# A minibinder against RecO, mutation by mutation

The target was the DNA repair protein RecO from the Microgenomates group, possibly just one domain of it.

Target sequence: MTSYTDQGVVIKRSNFGEADRIITLFTQNHGKVTVIARGVRKPTSKRAGSIELFNLIKASFIKGRGELDTLGEVQSLETFSTWRKHLGRVNIAYQLVEIIDKITPDHQPHPKVFAMLLKFLSEIGNLKIDWELEIGNWKLQILQDLGYWPEDKIFVKDIDQFIENLINRPLHSPKLLHKIRH

Starting 92-residue minibinder: GKKLIVSEKDKKRLKELTKELKKESKKNKENGEPSSDEKVELMGEQYVLLKKIAKQNGLEDLYDAYIAADDGDRDDIADELIELMRKELEKR

The two are predicted to dock like this:
Amino acid sequence: MTSYTDQGVVIKRSNFGEADRIITLFTQNHGKVTVIARGVRKPTSKRAGSIELFNLIKASFIKGRGELDTLGEVQSLETFSTWRKHLGRVNIAYQLVEIIDKITPDHQPHPKVFAMLLKFLSEIGNLKIDWELEIGNWKLQILQDLGYWPEDKIFVKDIDQFIENLINRPLHSPKLLHKIRH
Amino acid sequence: GKKLIVSEKDKKRLKELTKELKKESKKNKENGEPSSDEKVELMGEQYVLLKKIAKQNGLEDLYDAYIAADDGDRDDIADELIELMRKELEKR
């Protein structure tokens, strides 16, 4: 069995069985990976708090014989605590990770996008209350680094609609924000 | 409506995986133990196969929503998810 270490942002998680979770990480050097975090739902788990959504972690990944690796040791590097109590700001984090999840293939490294995601997550707490133009610009930067470039004259169009057309899938997180505000 | 596109090979493998995963989940449920190496391997294959089927049918969003459901204690996710996919395609 082999293992590797990387940093990653937790972008999805789901329960599995009685005591485990499936975790999707957007990693610095190994792309988007999905792993099993064994035992983390037990009341005695010491790792449960480290693998919360949007956390930046440093972790070991233990390759198994099958398709999913298992999550080994975890160190929480950043929890981005300044905005987690603000429902509208948490929704911005959901929007960013949803785009990355729906656009990126598994296991394809995008270190520049990883660095941008960290920067944007750290800045959510500092956004002004009319943040739509700024987060739209963040989404555009992510698309550009992933190799997707809207034509210049279409920049005045709804960036979320452009992304939906590009991936032929809806974006759910922007729609939730409208519901929260109204 | 449309019919679910799944190869006979994939149907057979999915049934086998469901059977084996129920055995492993029963052991874990009784003792609250973490997933065995065997369960993790079967889970991984099931995850990939179900996602492949959903993608082949334009149903990745249904797949993502079902998998993200928070209660997590479903023993037979393959049969339930396949049936949900069939029902969604019948509407179309």

The binder's second helix lay across the target's strands, with V40 against target I36 and R38, M43 against F16 and I36, and Y47 against T34. Just before this helix, binder S35 hydrogen-bonded to target D20 and R38. Acidic binder residues formed salt bridges: D37 with R38, E41 with R65, D61 with K102 and R169, and D64 with K12 and R169.

All structures and outcomes here came from computational predictions of the complex and its interface, not from measurements. Each trial was compared with the parent sequence, the best design up to that point.

## Trial 1: Position 70

Changing D to L at position 70 was predicted to weaken binding. In the parent, this loop aspartate only grazed target N15. The variant could not be placed reliably on the target, and so faint a contact did not explain why. The mutation was dropped.

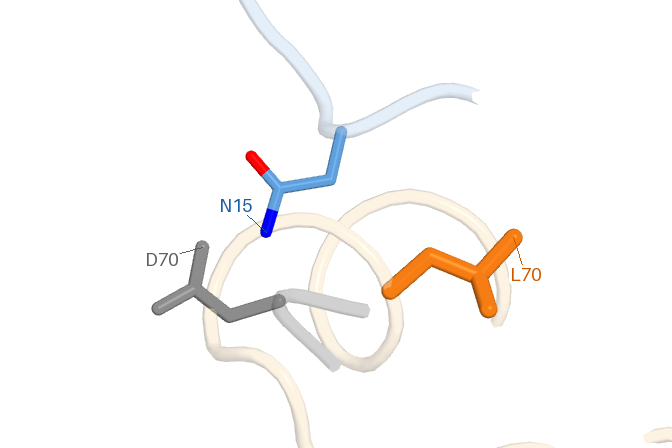
D to L at position 70 near target N15, with the old side chain gray, the new one orange and target residues blue. These views use one predicted model apiece and draw its polar contacts as dashes; the text counts only contacts that most of the models share.

## Trial 2: Position 73

The mutation D to A at position 73 was predicted to strengthen binding. The loop aspartate had sat close to target E18, another negative charge, whereas alanine lightly touched G17. Binder G72 gained a backbone hydrogen bond with E18, and Y47 packed against target F16. Removing the repulsion probably let the loop settle closer. This variant became the parent sequence.

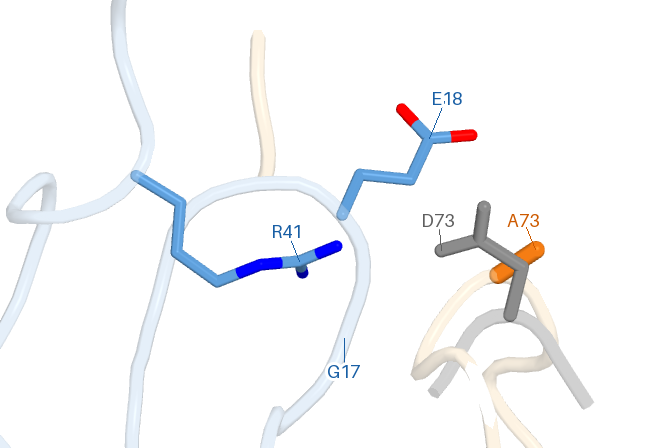
D to A at position 73, with target G17, E18 and R41.

## Trial 3: Positions 46, 67 and 77

Together, Q to M at position 46, I to F at position 67 and I to A at position 77 were predicted to strengthen binding greatly. In helix 2, M46 reached target F16, where glutamine had made no lasting contact. In helix 3, F67 rested on target S14 and formed a backbone hydrogen bond to it, where isoleucine had only brushed it. Position 77, in helix 4, stayed clear of the target.

The binder also shifted, losing the contacts G72 and Y47 had just gained, while S35 bonded to target D20 and M43 packed against D20 and I36. Better nonpolar packing was a plausible cause, though no single mutation could be credited. All three were carried forward.

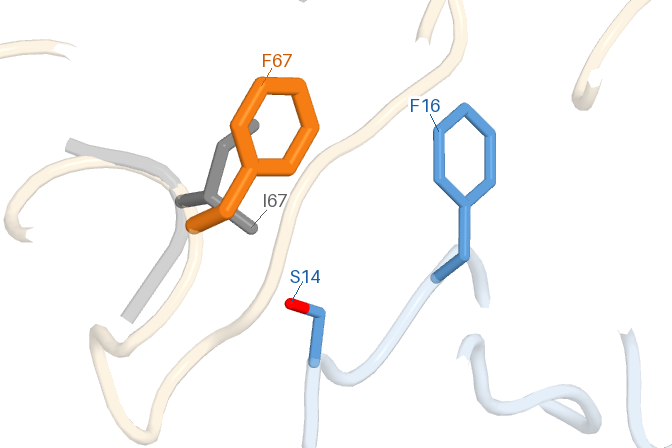
I to F at position 67, with target S14 and F16.

## Trial 4: Positions 41, 44 and 48

The combination of E to D at position 41, G to K at position 44 and V to Y at position 48 was predicted to be very harmful. In the parent's helix 2, E41 paired with target R65, G44 lay close to I36, E67 and L68, and V48 packed against E67 and L68. No trustworthy binding arrangement emerged for the variant. The larger side chains at 44 and 48 may have crowded the interface. The parent was kept.

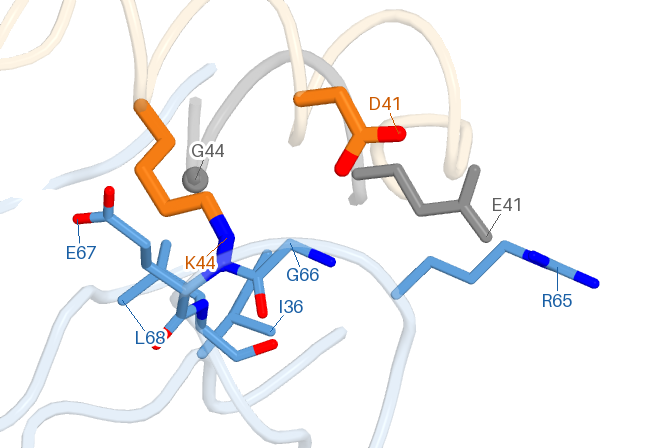
G to K at position 44 and E to D at position 41, with target I36, R65, G66, E67 and L68.

## Trial 5: Position 67

Swapping F to D at position 67 was predicted to weaken binding sharply. Aspartate still lay against target S14 but lacked the backbone hydrogen bond, and binder D70 and A73 lost their backbone bonds to N15. Despite new contacts from binder E33 and Y47, the loss suggested that a large nonpolar residue here helped hold the following loop against the target's strand. F67 stayed.

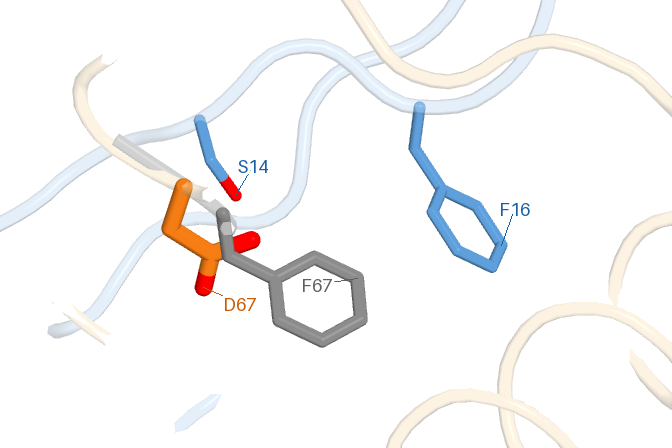
F to D at position 67, with target S14 and F16.

## Trial 6: Position 41

On its own, E to A at position 41 was predicted to be harmless. The salt bridge with target R65 disappeared, leaving only a light touch on G66. Exposed salt bridges often contribute little because water competes for both charges, which may have applied here. With no gain, the parent remained.

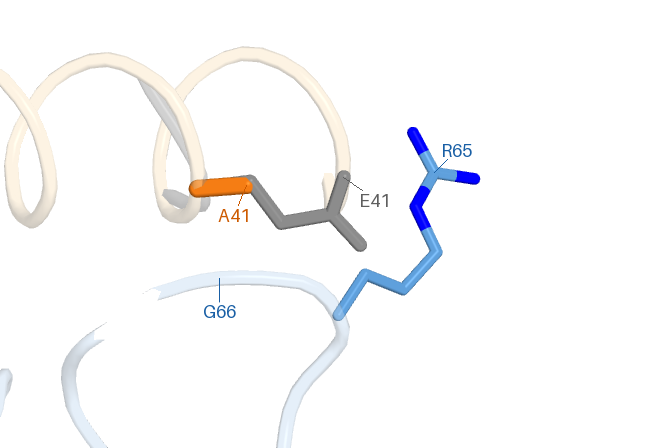
E to A at position 41, with target R65 and G66.

## Trial 7: Position 10

Changing D to E at position 10 left predicted binding essentially unchanged. This helix 1 position made no lasting target contact with either residue, and the charge was preserved. The mutation was not adopted.

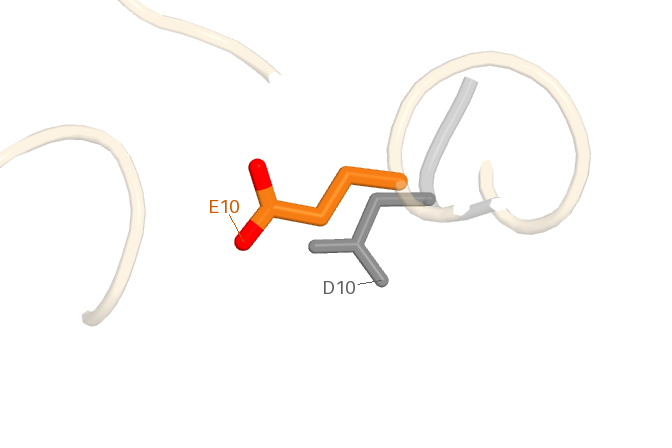
D to E at position 10, with no target residue close enough to be drawn.

## Trial 8: Positions 41, 72 and 75

Three mutations, E to N at position 41, G to H at position 72 and D to E at position 75, were together predicted to be harmful. N41 traded the salt bridge with target R65 for a hydrogen bond to the G66 backbone. In the loop, H72 leaned on target R41 instead of grazing N15, and E75 lost the aspartate's faint contact with F16. Since the bridge had appeared dispensable, the loop changes were the likelier cause. None was kept.

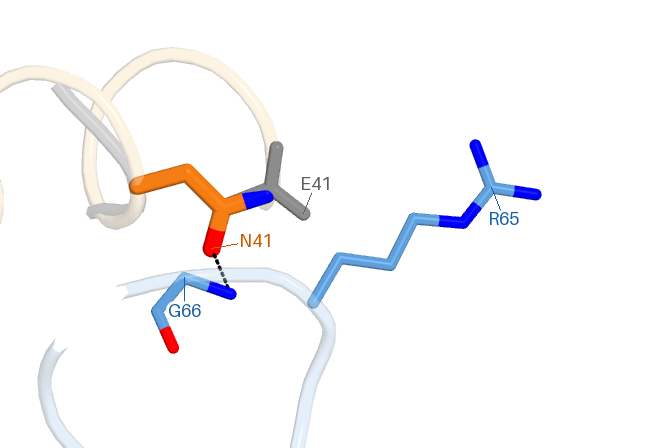
E to N at position 41, with target R65 and G66.

## Trial 9: Positions 21, 37 and 73

Combining L to D at position 21, D to L at position 37 and A to L at position 73 was predicted to weaken binding substantially. L37 gave up the salt bridge with target R38. L73 kept contact with F16 and G17 but lost the backbone bond to N15, while binder M43 moved off target D20 and I36. Position 21 made no steady target contact, though a charge there might have destabilized helix 1. The causes could not be separated, and the parent stood.

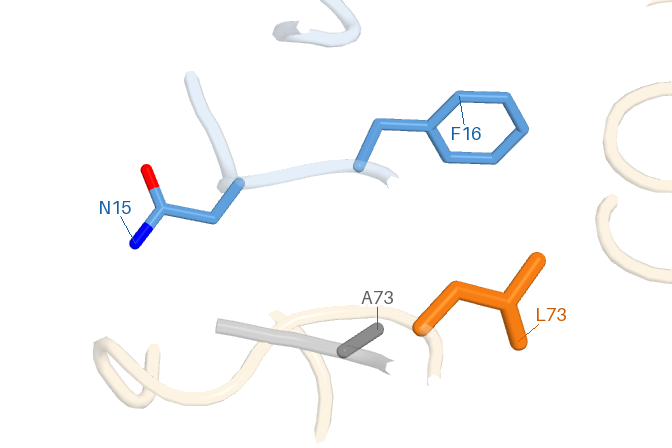
A to L at position 73, with target N15 and F16.

## Trial 10: Positions 35, 44 and 46

A large loss of binding was predicted for S to E at position 35, G to N at position 44 and M to L at position 46. The parent's S35 had bonded to target D20 and R38, G44 had skimmed I36, E67 and L68, and M46 had packed against F16. The variant's placement was uncertain. Glutamate near D20 could have been repelled, and asparagine at 44 may have lacked room. The set was discarded.

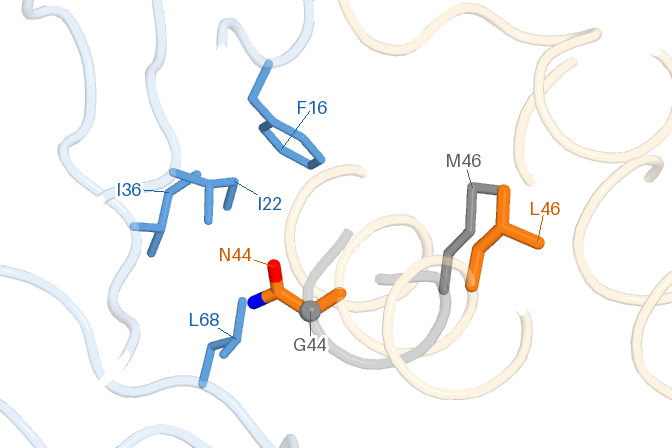
G to N at position 44 and M to L at position 46, with target F16, I22, I36 and L68.

## Trial 11: Positions 40, 41 and 69

The mutations V to L at position 40, E to A at position 41 and A to Q at position 69 were jointly predicted to be helpful. L40 covered target I36 and R38 as valine had, although binder M43 lost contact with I36. A41 again gave up the bridge with R65, and Q69 newly brushed target N15. Because A41 alone had been neutral, the gain probably involved fuller packing by leucine or the glutamine, neither tested separately. This became the parent sequence.

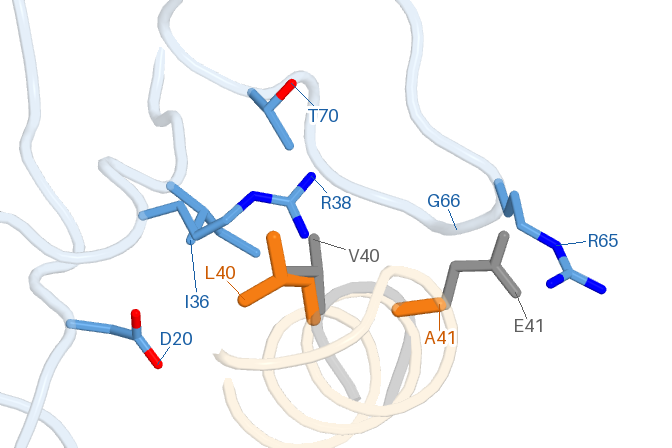
V to L at position 40 and E to A at position 41, with target D20, I36, R38, R65, G66 and T70.

## Trial 12: Positions 35, 61 and 73

Taken together, S to D at position 35, D to E at position 61 and A to H at position 73 were predicted to be strongly harmful. E61 kept the salt bridges with target K102 and R169 and also reached S173 and L176. H73 touched S14, N15, F16 and I22, but lost alanine's backbone-to-backbone bonds. D35 lost the hydrogen bond to target D20 and brought negative charge beside both D20 and E18. The binder shifted, and L40 left target I36. Repulsion and poorer loop pairing may have outweighed the added contacts. The parent was retained.

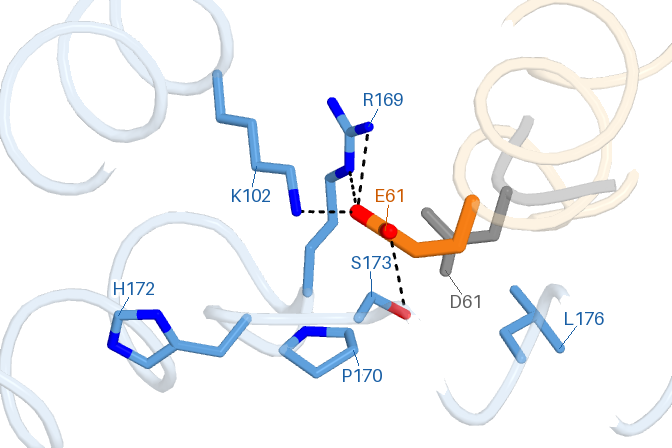
D to E at position 61, with target K102, R169, P170, H172, S173 and L176.

## Trial 13: Positions 40, 60 and 61

With L to Q at position 40, E to A at position 60 and D to T at position 61, binding was predicted to weaken severely. No reliable complex was obtained. The mutations put a polar group where leucine had covered target I36 and removed acids that had paired with R169 and K102. Either loss could have mattered, and nothing was carried forward.

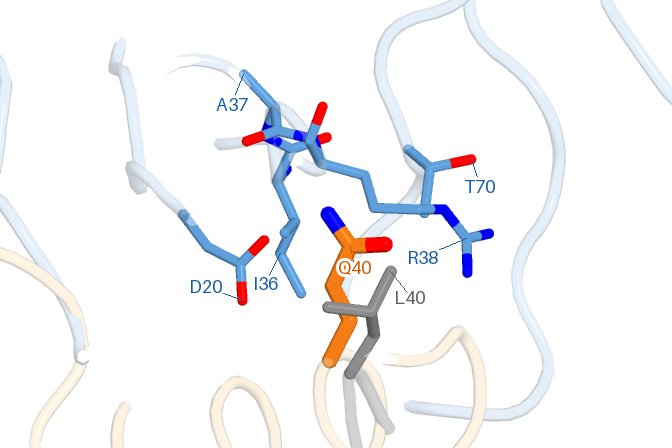
L to Q at position 40, with the variant laid onto the parent's pose beside target D20, I36, A37, R38 and T70.

## Trial 14: Position 44

The single mutation G to L at position 44 was predicted to be very harmful. Glycine had faced target I36, E67 and L68, and the variant could not be positioned with confidence. Lysine and asparagine had accompanied the same result, but here the position was isolated. The helix probably lay too close to the target to fit a sizeable side chain. G44 stayed.

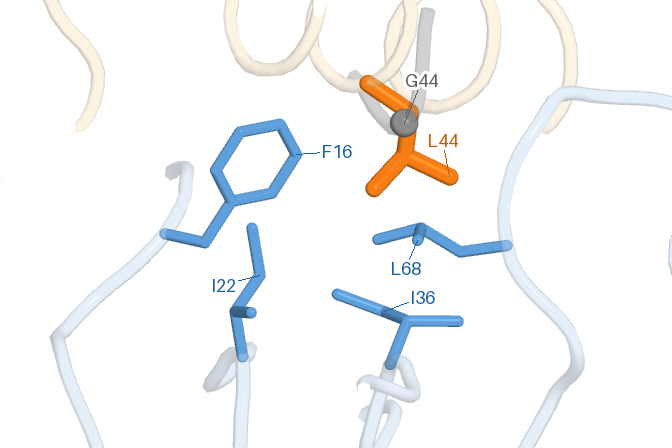
G to L at position 44, with target F16, I22, I36 and L68.

## Trial 15: Positions 33, 43 and 61

Introducing E to M at position 33, M to Y at position 43 and D to E at position 61 was predicted to weaken binding greatly. M33 lost a slight contact with target K42, and E61 preserved the aspartate's partners. Y43 kept F16 but exchanged D20 for I22. Binder Y47 left target T34, and F67 and A73 lost backbone bonds to S14 and G17. The rigid ring may have displaced its neighbors, although this was not isolated. The parent was kept.

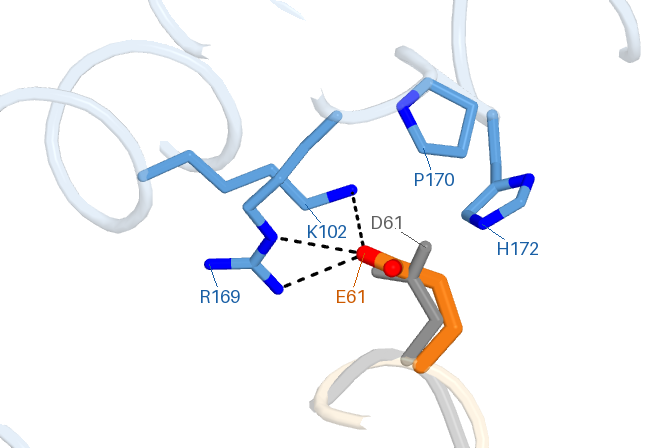
D to E at position 61, with target K102, R169, P170 and H172.

## What this target wants from a binder

The best design came from trial 11, carrying L40, A41, M46, F67, Q69, A73 and A77. It was predicted to bind far more strongly than the start, with a confidently modelled interface.

Final sequence: GKKLIVSEKDKKRLKELTKELKKESKKNKENGEPSSDEKLALMGEMYVLLKKIAKQNGLEDLYDAYFAQDDGARDDAADELIELMRKELEKR

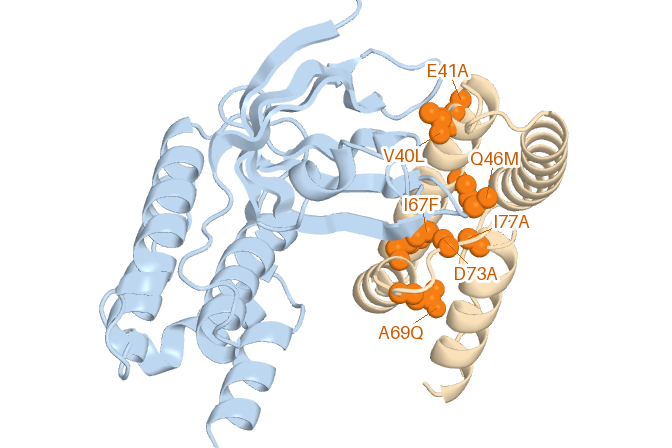
The final complex, with the target pale blue, the binder pale orange and side chains that differ from the start as orange spheres.

The predictions favored a largely nonpolar helix 2 face against the target's strands: binder L40 on I36 and R38, M43 on F16, Y47 on I22 and T34, and V48 on L68, with glycine at 44 allowing a close approach. They also favored a large nonpolar residue at 67, aspartate at 70 and a small uncharged residue at 73, whose backbones bonded to target S14, N15 and G17.

The favored designs kept binder S35 beside target D20, and acids facing basic patches: D37 at R38, and E60, D61 and D64 around R169, K102 and K12. These were never tested singly, and the bridge from position 41 appeared dispensable.

The predictions argued against bulk at 44, aspartate at 67, leucine at 70 and negative charge near target E18 and D20. Larger residues at 43 and 73 were also suspect, though they were tried only in combinations.